# Designing a minibinder against an Enterococcus PTS sugar transporter

This site asks a binder to do two kinds of chemistry at once. One end of its helical surface offers greasy phenylalanine, isoleucine and leucine side chains, while the other mixes small and polar residues with charges of both signs. A binder has to cover the first without burying the polar groups of the second unpaired. The target is a PTS sugar transporter from Enterococcus, possibly a single domain of it, and the binder has 70 residues. Every structure and binding outcome here is computed, and nothing has been measured.

Target sequence: MEGREQVCFQLISNAGAARSACFEAIRHFKQGATDKGQELLKTSDNYYTEAHSWHGQLVKQEAGGDTVWMSLLLTHAEDLMMSAELTKAFAQEFIDLHQEVAQLKQVVQQLVPVAEY

Starting binder: SARRLLREFFRKTKEAGVDIYDRGWLLDSLRLLRRVLGEAGISDDEFRRIFDEYFGDDEELRREFERVVF

Here is the predicted structure of the unmutated complex.
């Protein structure tokens, strides 16, 4: 497998894995398993970086004046790239929001009166 | 080789996790890649065997793989 198909394969595998790792990270953070969640975010960053490197080859080709013609396979690969990028950004926002909610819950619990007689 | 790339794909996917609510990207990817893998010398039977090496213990995913891809 060479050329365009290899690039598409690498885009799909790395972007798809990056995307899935983000969803799994969110799930683990919500369950209080923050170590596993952080591991999955690192996994996602590594796979997305790899996908971005492969995608750069197509960008270089097009910018150099050699048109990158689309196929359904390449469109699927591009969709996964964008989906992974967006999912990574939202994963961070959801994790930050969850942490803020958890901190507020602790404050509220501290304001609850000590056991009444 | 294509075989190595497919094994790496499945290894990365297994490491990342496959959510029951979000496996459509995987199944659609494999459906689109089936022909490319075949042209690269990976038969449908070998494709199934490699899939089973990584995901054979996930019965629901295995059923969907067979239904969607083949």
């Amino acid at each position: 497998m060479e050329g365009r198909e290899q690039v598409c394969f690498q885009l799909i595998s790395n972007a798809g894995a990056a995307r899935s790792a983000c969803f799994e990270a969110i799930r683990h953070f919500k369950q209080g398993a923050t170590d596993k969640g952080q591991e999955l975010l690192k996994t996602s960053d590594n796979y997305y970086t790899e996908a971005h490197s492969w995608h750069g080859q197509l960008v270089k080709q097009e910018a150099g004046g050699d048109t990158v013609w689309m196929s359904l396979l390449l469109t699927h690969a591009e969709d996964l790239m964008m989906s992974a990028e967006l999912t990574k950004a939202f994963a961070q926002e959801f994790i930050d929001l969850h942490q803020e909610v958890a901190q507020l819950k602790q404050v509220v619990q501290q304001l609850v009166p000590v056991a009444e007689y | 080789s294509a075989r190595r790339l497919l094994r790496e794909f499945f290894r990365k996917t297994k490491e990342a996790g496959v959510d029951i609510y979000d496996r459509g990207w995987l199944l659609d990817s494999l459906r689109l890649l089936r022909r490319v893998l075949g042209e690269a010398g990976i038969s449908d039977d070998e494709f199934r065997r490699i899939f089973d090496e990584y995901f054979g213990d996930d019965e629901e995913l295995r059923r969907e793989f067979e239904r969607v891809v083949f």

In the starting model, two binder helices and the loop between them face the target. On helix 1, binder F9 rests against target F9, I12 and S13, and binder K12 hydrogen-bonds to target N14. On helix 2, binder W25, S29, L32, L33 and V36 line the interface. Below, target residues are always labelled as such, and all others belong to the binder. Each design makes one change to the incumbent, the best design so far.

1. T13→R is a predicted gain for binding. The threonine in helix 1 has no steady contact with the target, whereas the longer arginine reaches target G16 and A17. Nearby, the G17 backbone gains a hydrogen bond to target S20, Y21 meets target F23 and D22 meets target S20, although A2, L5 and L6 lose contacts at the other end. A long, flexible side chain probably suits the surface over these small target residues. R13 is carried forward.

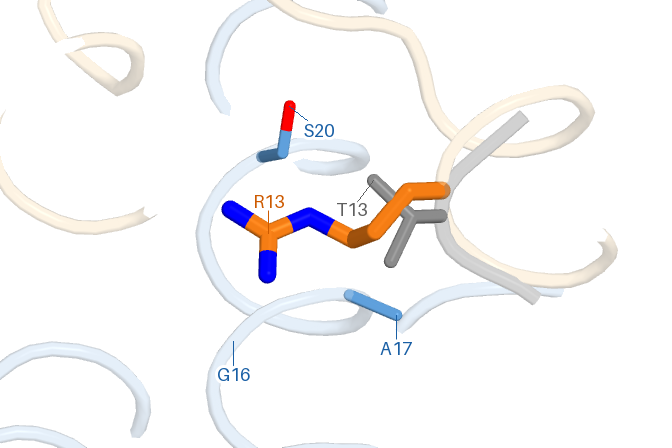
T13→R beside target G16, A17 and S20, with the old side chain in gray, the new one in orange and target residues in blue. Throughout, dashed lines are the polar contacts of just the one model drawn; the text goes by what most predictions agree on, which may be fewer bonds.

2. Computed scoring of D19→N against the target places it above the incumbent. The loop aspartate lies against target F23 and E24, which brings two negative charges together. Asparagine is about the same size but neutral, and it hydrogen-bonds to target S20 and E24. The likely benefit is that a repulsion gives way to an amide able to donate hydrogen bonds. N19 joins R13 in the incumbent.

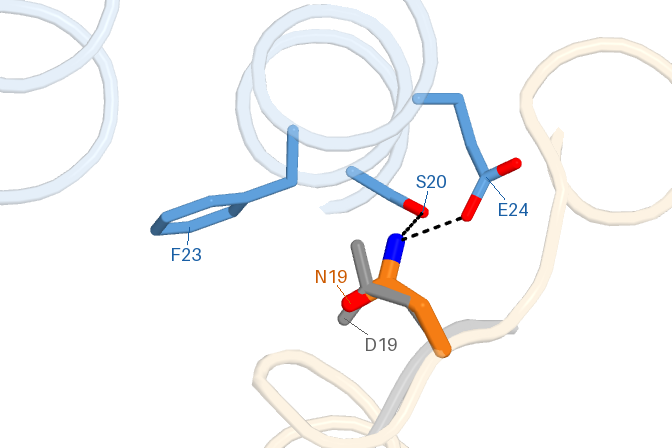
D19→N with target S20, F23 and E24.

3. Were the binder to take on R13→H, the predicted result would be a loss of binding. Arginine now touches only target G16, while histidine touches target S13, G16 and A17 and hydrogen-bonds to the backbone of the last. However, the bond from the G17 backbone to target S20 disappears. The ring may make its own contacts at the loop's expense, and R13 stays.

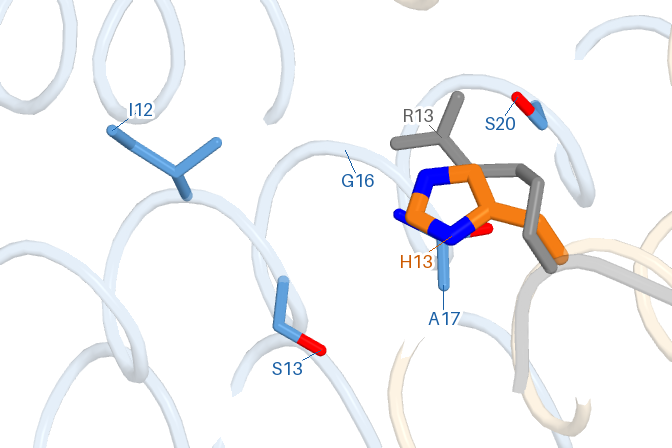
R13→H among target S13, G16, A17 and S20.

4. L33→F is a loss for predicted binding. This helix 2 leucine sits against target F9 and I12, and phenylalanine keeps both while adding target L73. The contacts alone do not explain the decline, though a rigid ring may fit this hydrophobic patch less comfortably.

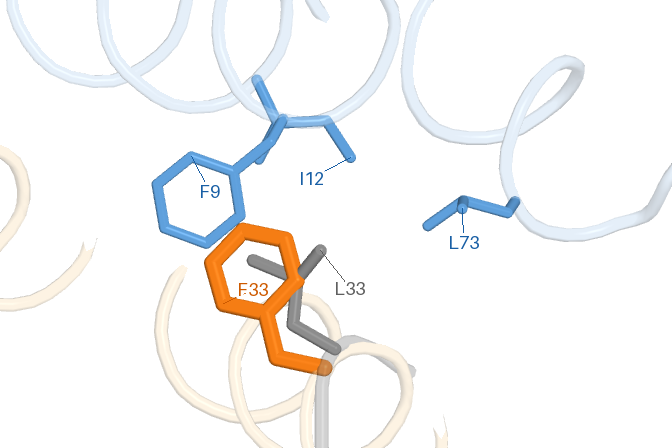
L33→F against target F9, I12 and L73.

5. Scoring of the modelled L37→G places it far below the incumbent. The helix 2 leucine only grazes target M1 and F9, and glycine makes no steady contact. Distant contacts shift too, with E15 leaving target T43 and N19 no longer resting on target E24. Glycine is a poor helix former and leaves a gap, so the large cost may come from weakening the binder's own structure.

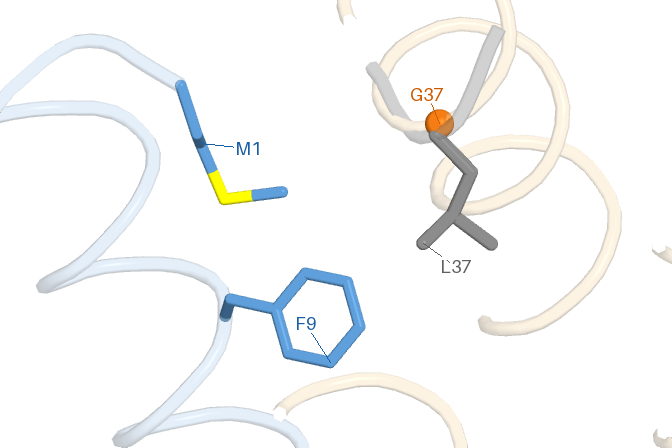
L37→G near target M1 and F9.

6. Were the binder to adopt D22→E, binding would be expected to weaken. At the start of helix 2, aspartate touches target S20. Glutamate, one carbon longer, keeps that contact and forms a salt bridge with target R19. That looks favorable, so the contacts leave the loss unexplained. In general, an exposed salt bridge may not repay the cost of shedding water and immobilizing two flexible side chains.

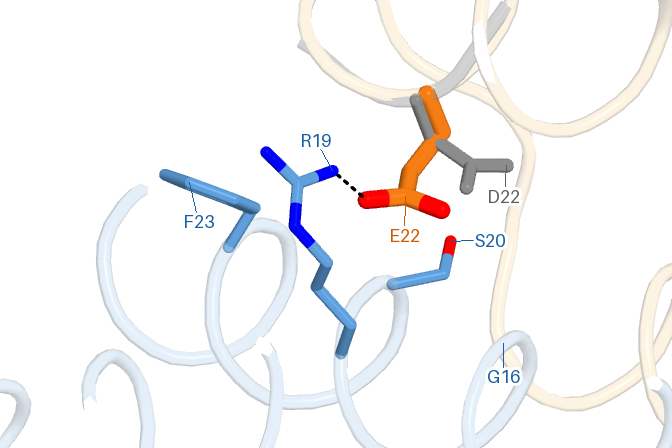
D22→E with target R19, S20 and F23.

7. L5→F is a predicted loss for binding. Leucine, early in helix 1, contacts target F9, and phenylalanine extends this to target M1. No lost contact accounts for the result. Target M1 lies in a loop at the end of the chain, where an extra contact may be worth little.

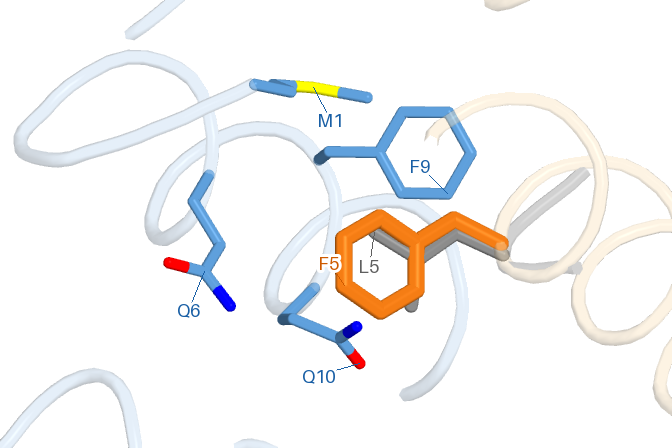
L5→F beside target M1 and F9.

8. Computed scoring puts S29→P far below the incumbent. Serine hydrogen-bonds to target H76 from within helix 2. Proline touches target I12 and H76 but cannot make that bond, and L33 loses its contact with target I12. Proline also lacks the backbone NH that a helix relies on, so the lost bond and a distorted helix could both contribute.

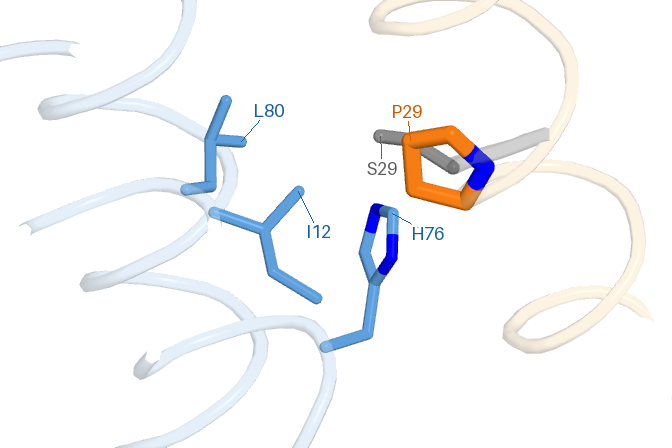
S29→P facing target I12, H76 and L80.

9. Were the binder to take on Y21→E, the predicted result would be an improvement in binding. Both loop residues lie against target F23 and hydrogen-bond to target R19 through their own backbone, so the contacts do not distinguish them. A negative charge may suit the neighborhood of target R19, although no salt bridge appears. The incumbent now carries R13, N19 and E21.

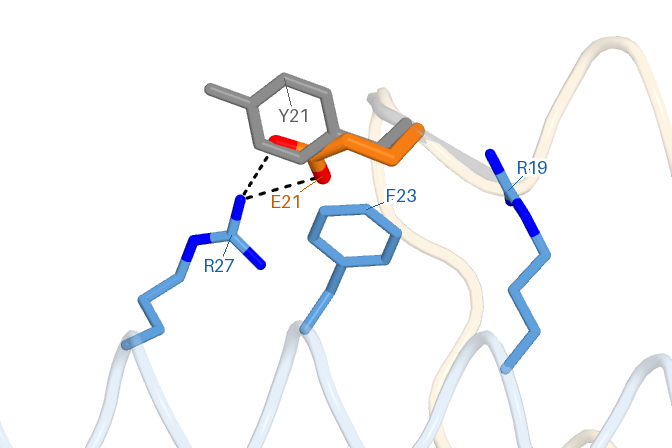
Y21→E with target R19, F23 and R27.

10. K12→S is a large loss for predicted binding. From helix 1, lysine lies along target Y47 and hydrogen-bonds to target N14. Serine still touches the tyrosine but loses the bond, and N19 gives up its bond to the backbone of target S20. Serine is polar too, so the missing property is probably reach.

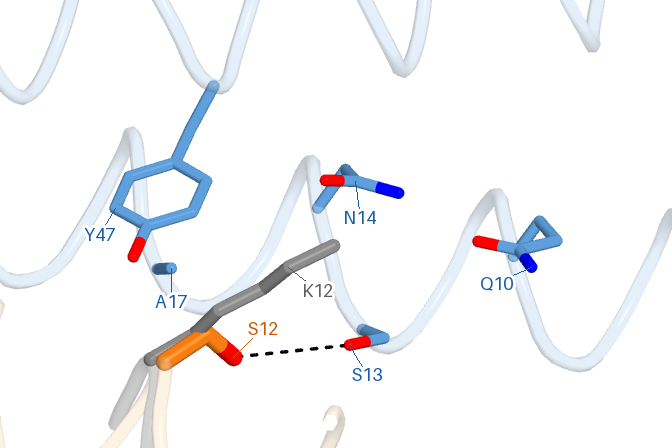
K12→S near target S13, N14 and Y47.

11. Scoring of the modelled L33→I places it below the incumbent. Isoleucine keeps the contact with target F9 but loses target I12. It has the same atoms as leucine, branched closer to the backbone. Taken with the phenylalanine result, this suggests that position 33 depends on leucine's shape as well as its greasiness.

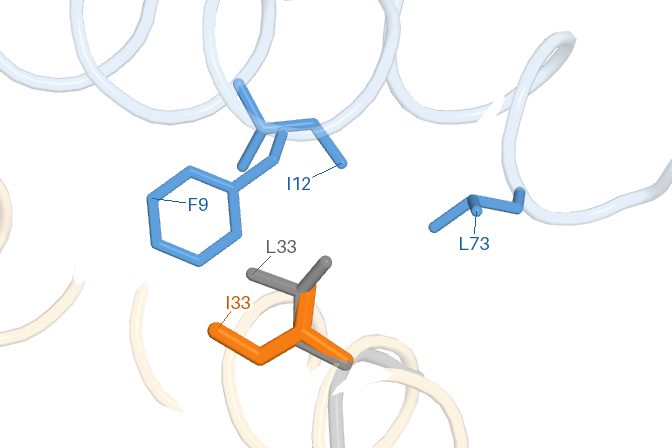
L33→I against target F9, I12 and L73.

12. Were the binder to adopt R13→F, a large loss of binding would be expected. Like histidine, phenylalanine spreads over target S13, G16 and A17. Meanwhile N19 loses its hydrogen bonds to target S20, and the E21 backbone loses its bond to target R19. Both rings tried here cost the loop hydrogen bonds, which suggests that rigid bulk at position 13 keeps the loop from settling.

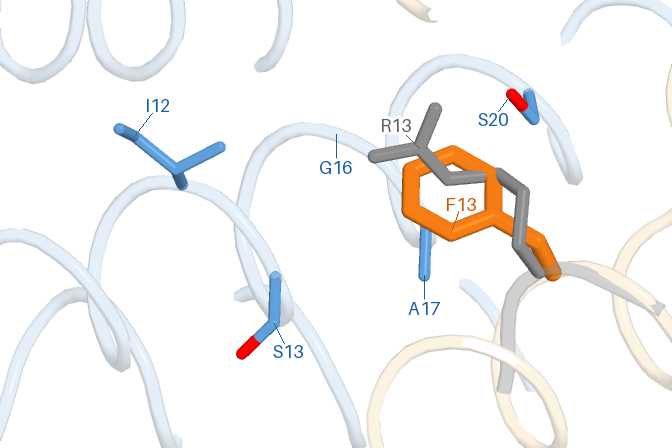
R13→F among target S13, G16, A17 and S20.

13. N19→L is a large predicted loss for binding. Leucine rests on target F23 and E24, but its side chain cannot replace the amide's hydrogen bonds to target S20 and E24. Nearby E21 also loses its hold on target R19 and F23. With aspartate and leucine both trailing asparagine, this position appears to favor a neutral hydrogen-bond donor.

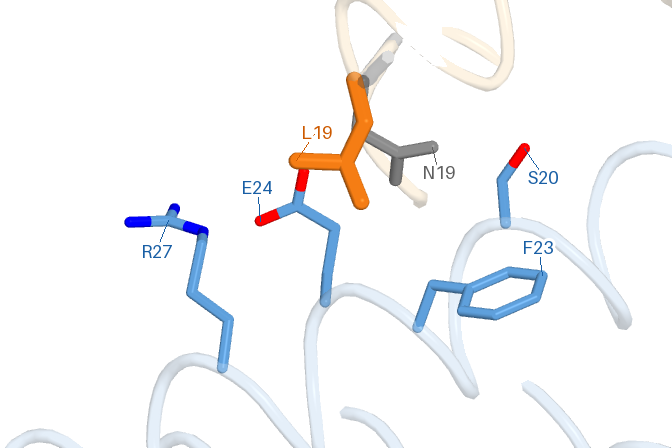
N19→L with target S20, F23 and E24.

14. Computed scoring of D22→G places it below the incumbent. Where aspartate sits against target S20, glycine only brushes target R19 and S20. W25 also loses target R19, and A40 loses target M1. Since glutamate fares worse too, aspartate's short side chain may be a particular fit for the start of this helix, a place where it is often stabilizing.

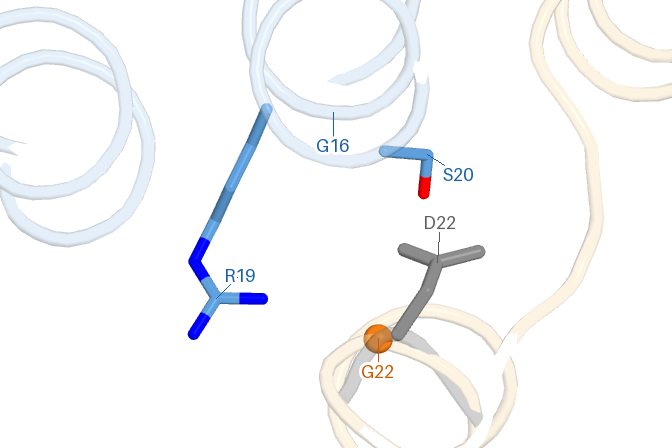
D22→G near target G16, R19 and S20.

15. Were the binder to take on L6→V, predicted binding would fall. Either residue makes only glancing contact with target F9. Elsewhere D22 gains a salt bridge to target R19 and L37 settles against target F9, so the interface offers no clear reason. Valine's weaker preference for helices might unsettle helix 1.

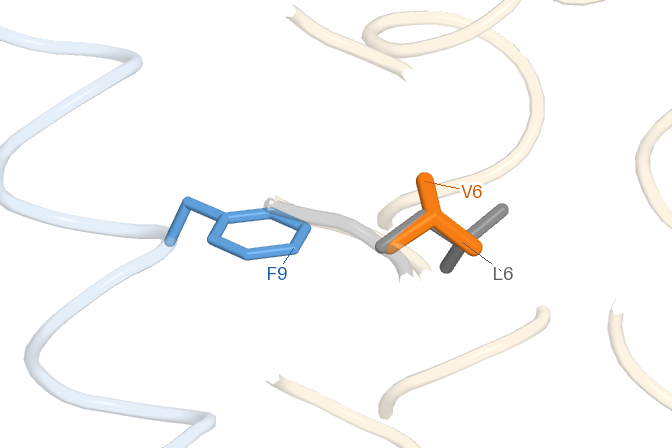
L6→V beside target F9.

16. L32→E is a large loss for predicted binding. Leucine in helix 2 lies against target L72 and H76. With glutamate, the binder cannot be placed reliably on the target, so there are no new contacts to interpret. A plausible cause is the cost of pressing a charge against a largely nonpolar surface.

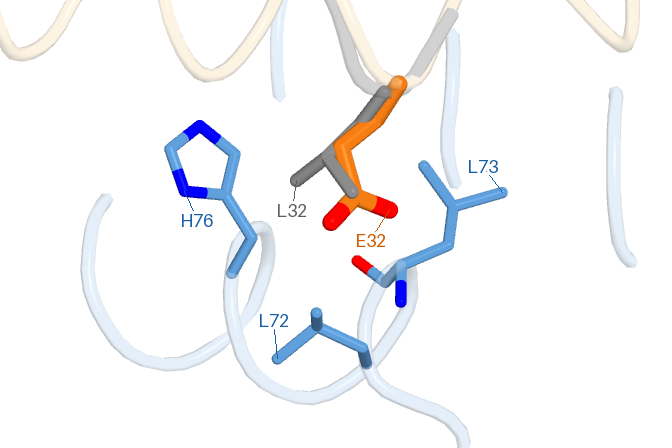
L32→E laid onto the earlier design's pose, with target L72, L73 and H76.

17. Scoring of the modelled F9→W puts it far below the incumbent. Binder F9 fits against target F9, I12 and S13. Tryptophan keeps the first two, but the whole binder shifts, taking K12 away from target N14 and Y47 and R13 away from target G16. The larger ring seems to act as a wedge, displacing contacts farther along helix 1.

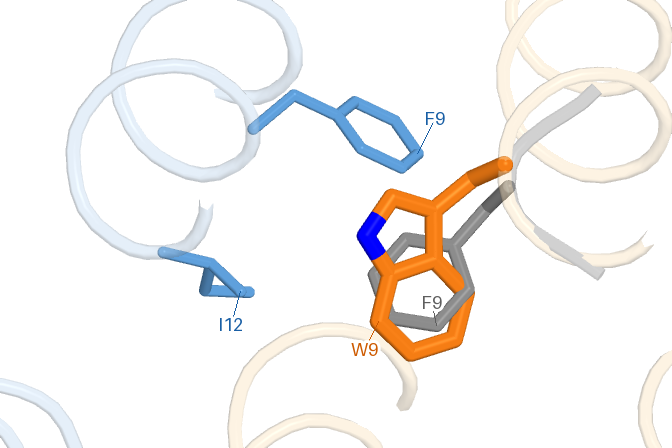
F9→W with target F9 and I12, the old binder laid onto the new pose.

18. Were the binder to adopt L37→F, the predicted result would be a large loss of binding. Phenylalanine turns leucine's faint touch on target M1 and F9 into steady contact, while A40 loses target M1. These contacts hardly explain so large a drop. Because glycine also does badly, leucine's size may matter mainly for the binder's own packing.

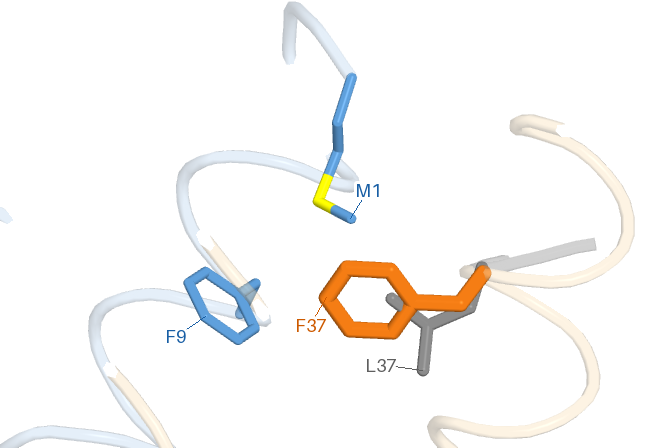
L37→F near target M1 and F9.

19. W25→E is a predicted loss for binding. The helix 2 tryptophan spans target R19, H76, D79 and L80, and glutamate retains only the last. G17 and N19 also lose their hydrogen bonds to target S20. The broad ring probably both covers the target and helps position the loop, and the incumbent keeps it.

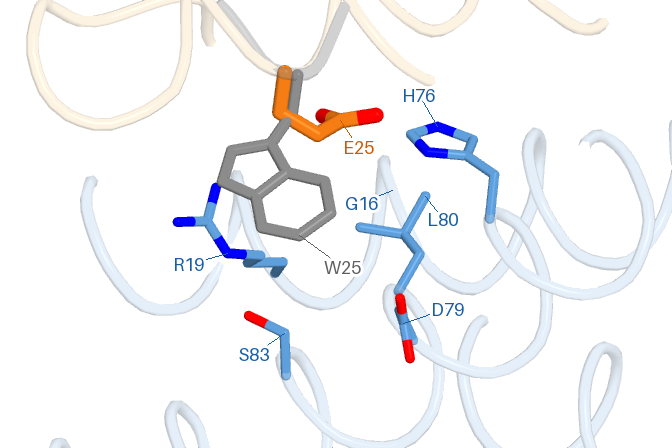
W25→E with target R19, H76, D79 and L80.

The best design overall is T13→R/D19→N/Y21→E. It is predicted to bind far better than the starting binder, and its interface is modelled with confidence.

Final binder: SARRLLREFFRKRKEAGVNIEDRGWLLDSLRLLRRVLGEAGISDDEFRRIFDEYFGDDEELRREFERVVF

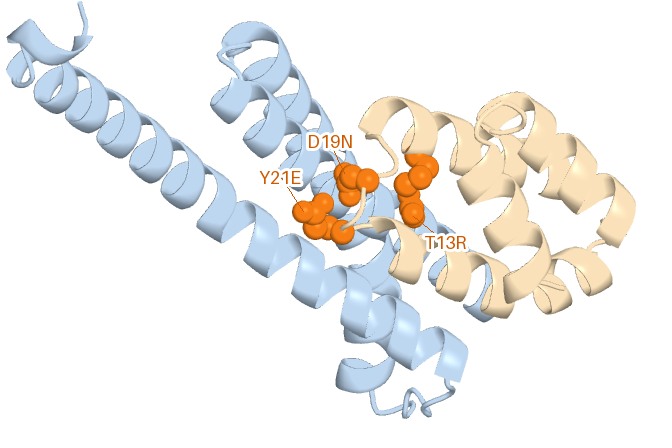
The whole final complex, with the target in pale blue, the binder in pale orange and the side chains of T13→R/D19→N/Y21→E as orange spheres.

At the hydrophobic end of the site, the predictions favor side chains of closely matched size and shape. Binder F9 and L33 cover target F9 and I12, with L5 alongside, while L32 covers target L72 and H76. Toward the middle, the broad ring of W25 spans target R19 and L80. Leucine is also preferred at positions 6 and 37, despite scant contact with the target.

For the polar contacts, they favor a long donor at position 12 to reach target N14, a serine at 29 for target H76, and a flexible arginine at 13 over target G16. The loop does best with a neutral amide at 19 for target S20 and E24 and a glutamate at 21 near target R19, followed by the short aspartate at 22.

The predictions argue against larger rings in the hydrophobic patch, rings at position 13, acids at 19, 25 or 32, a greasy residue at 19, and glycine or proline at the helix 2 positions tried. Extra contacts alone are a poor guide, since a salt bridge from position 22 to target R19 appears in many designs that fare worse. What the models favor is a snug hydrophobic fit that leaves the loop's hydrogen bonds to target R19, S20 and E24 intact.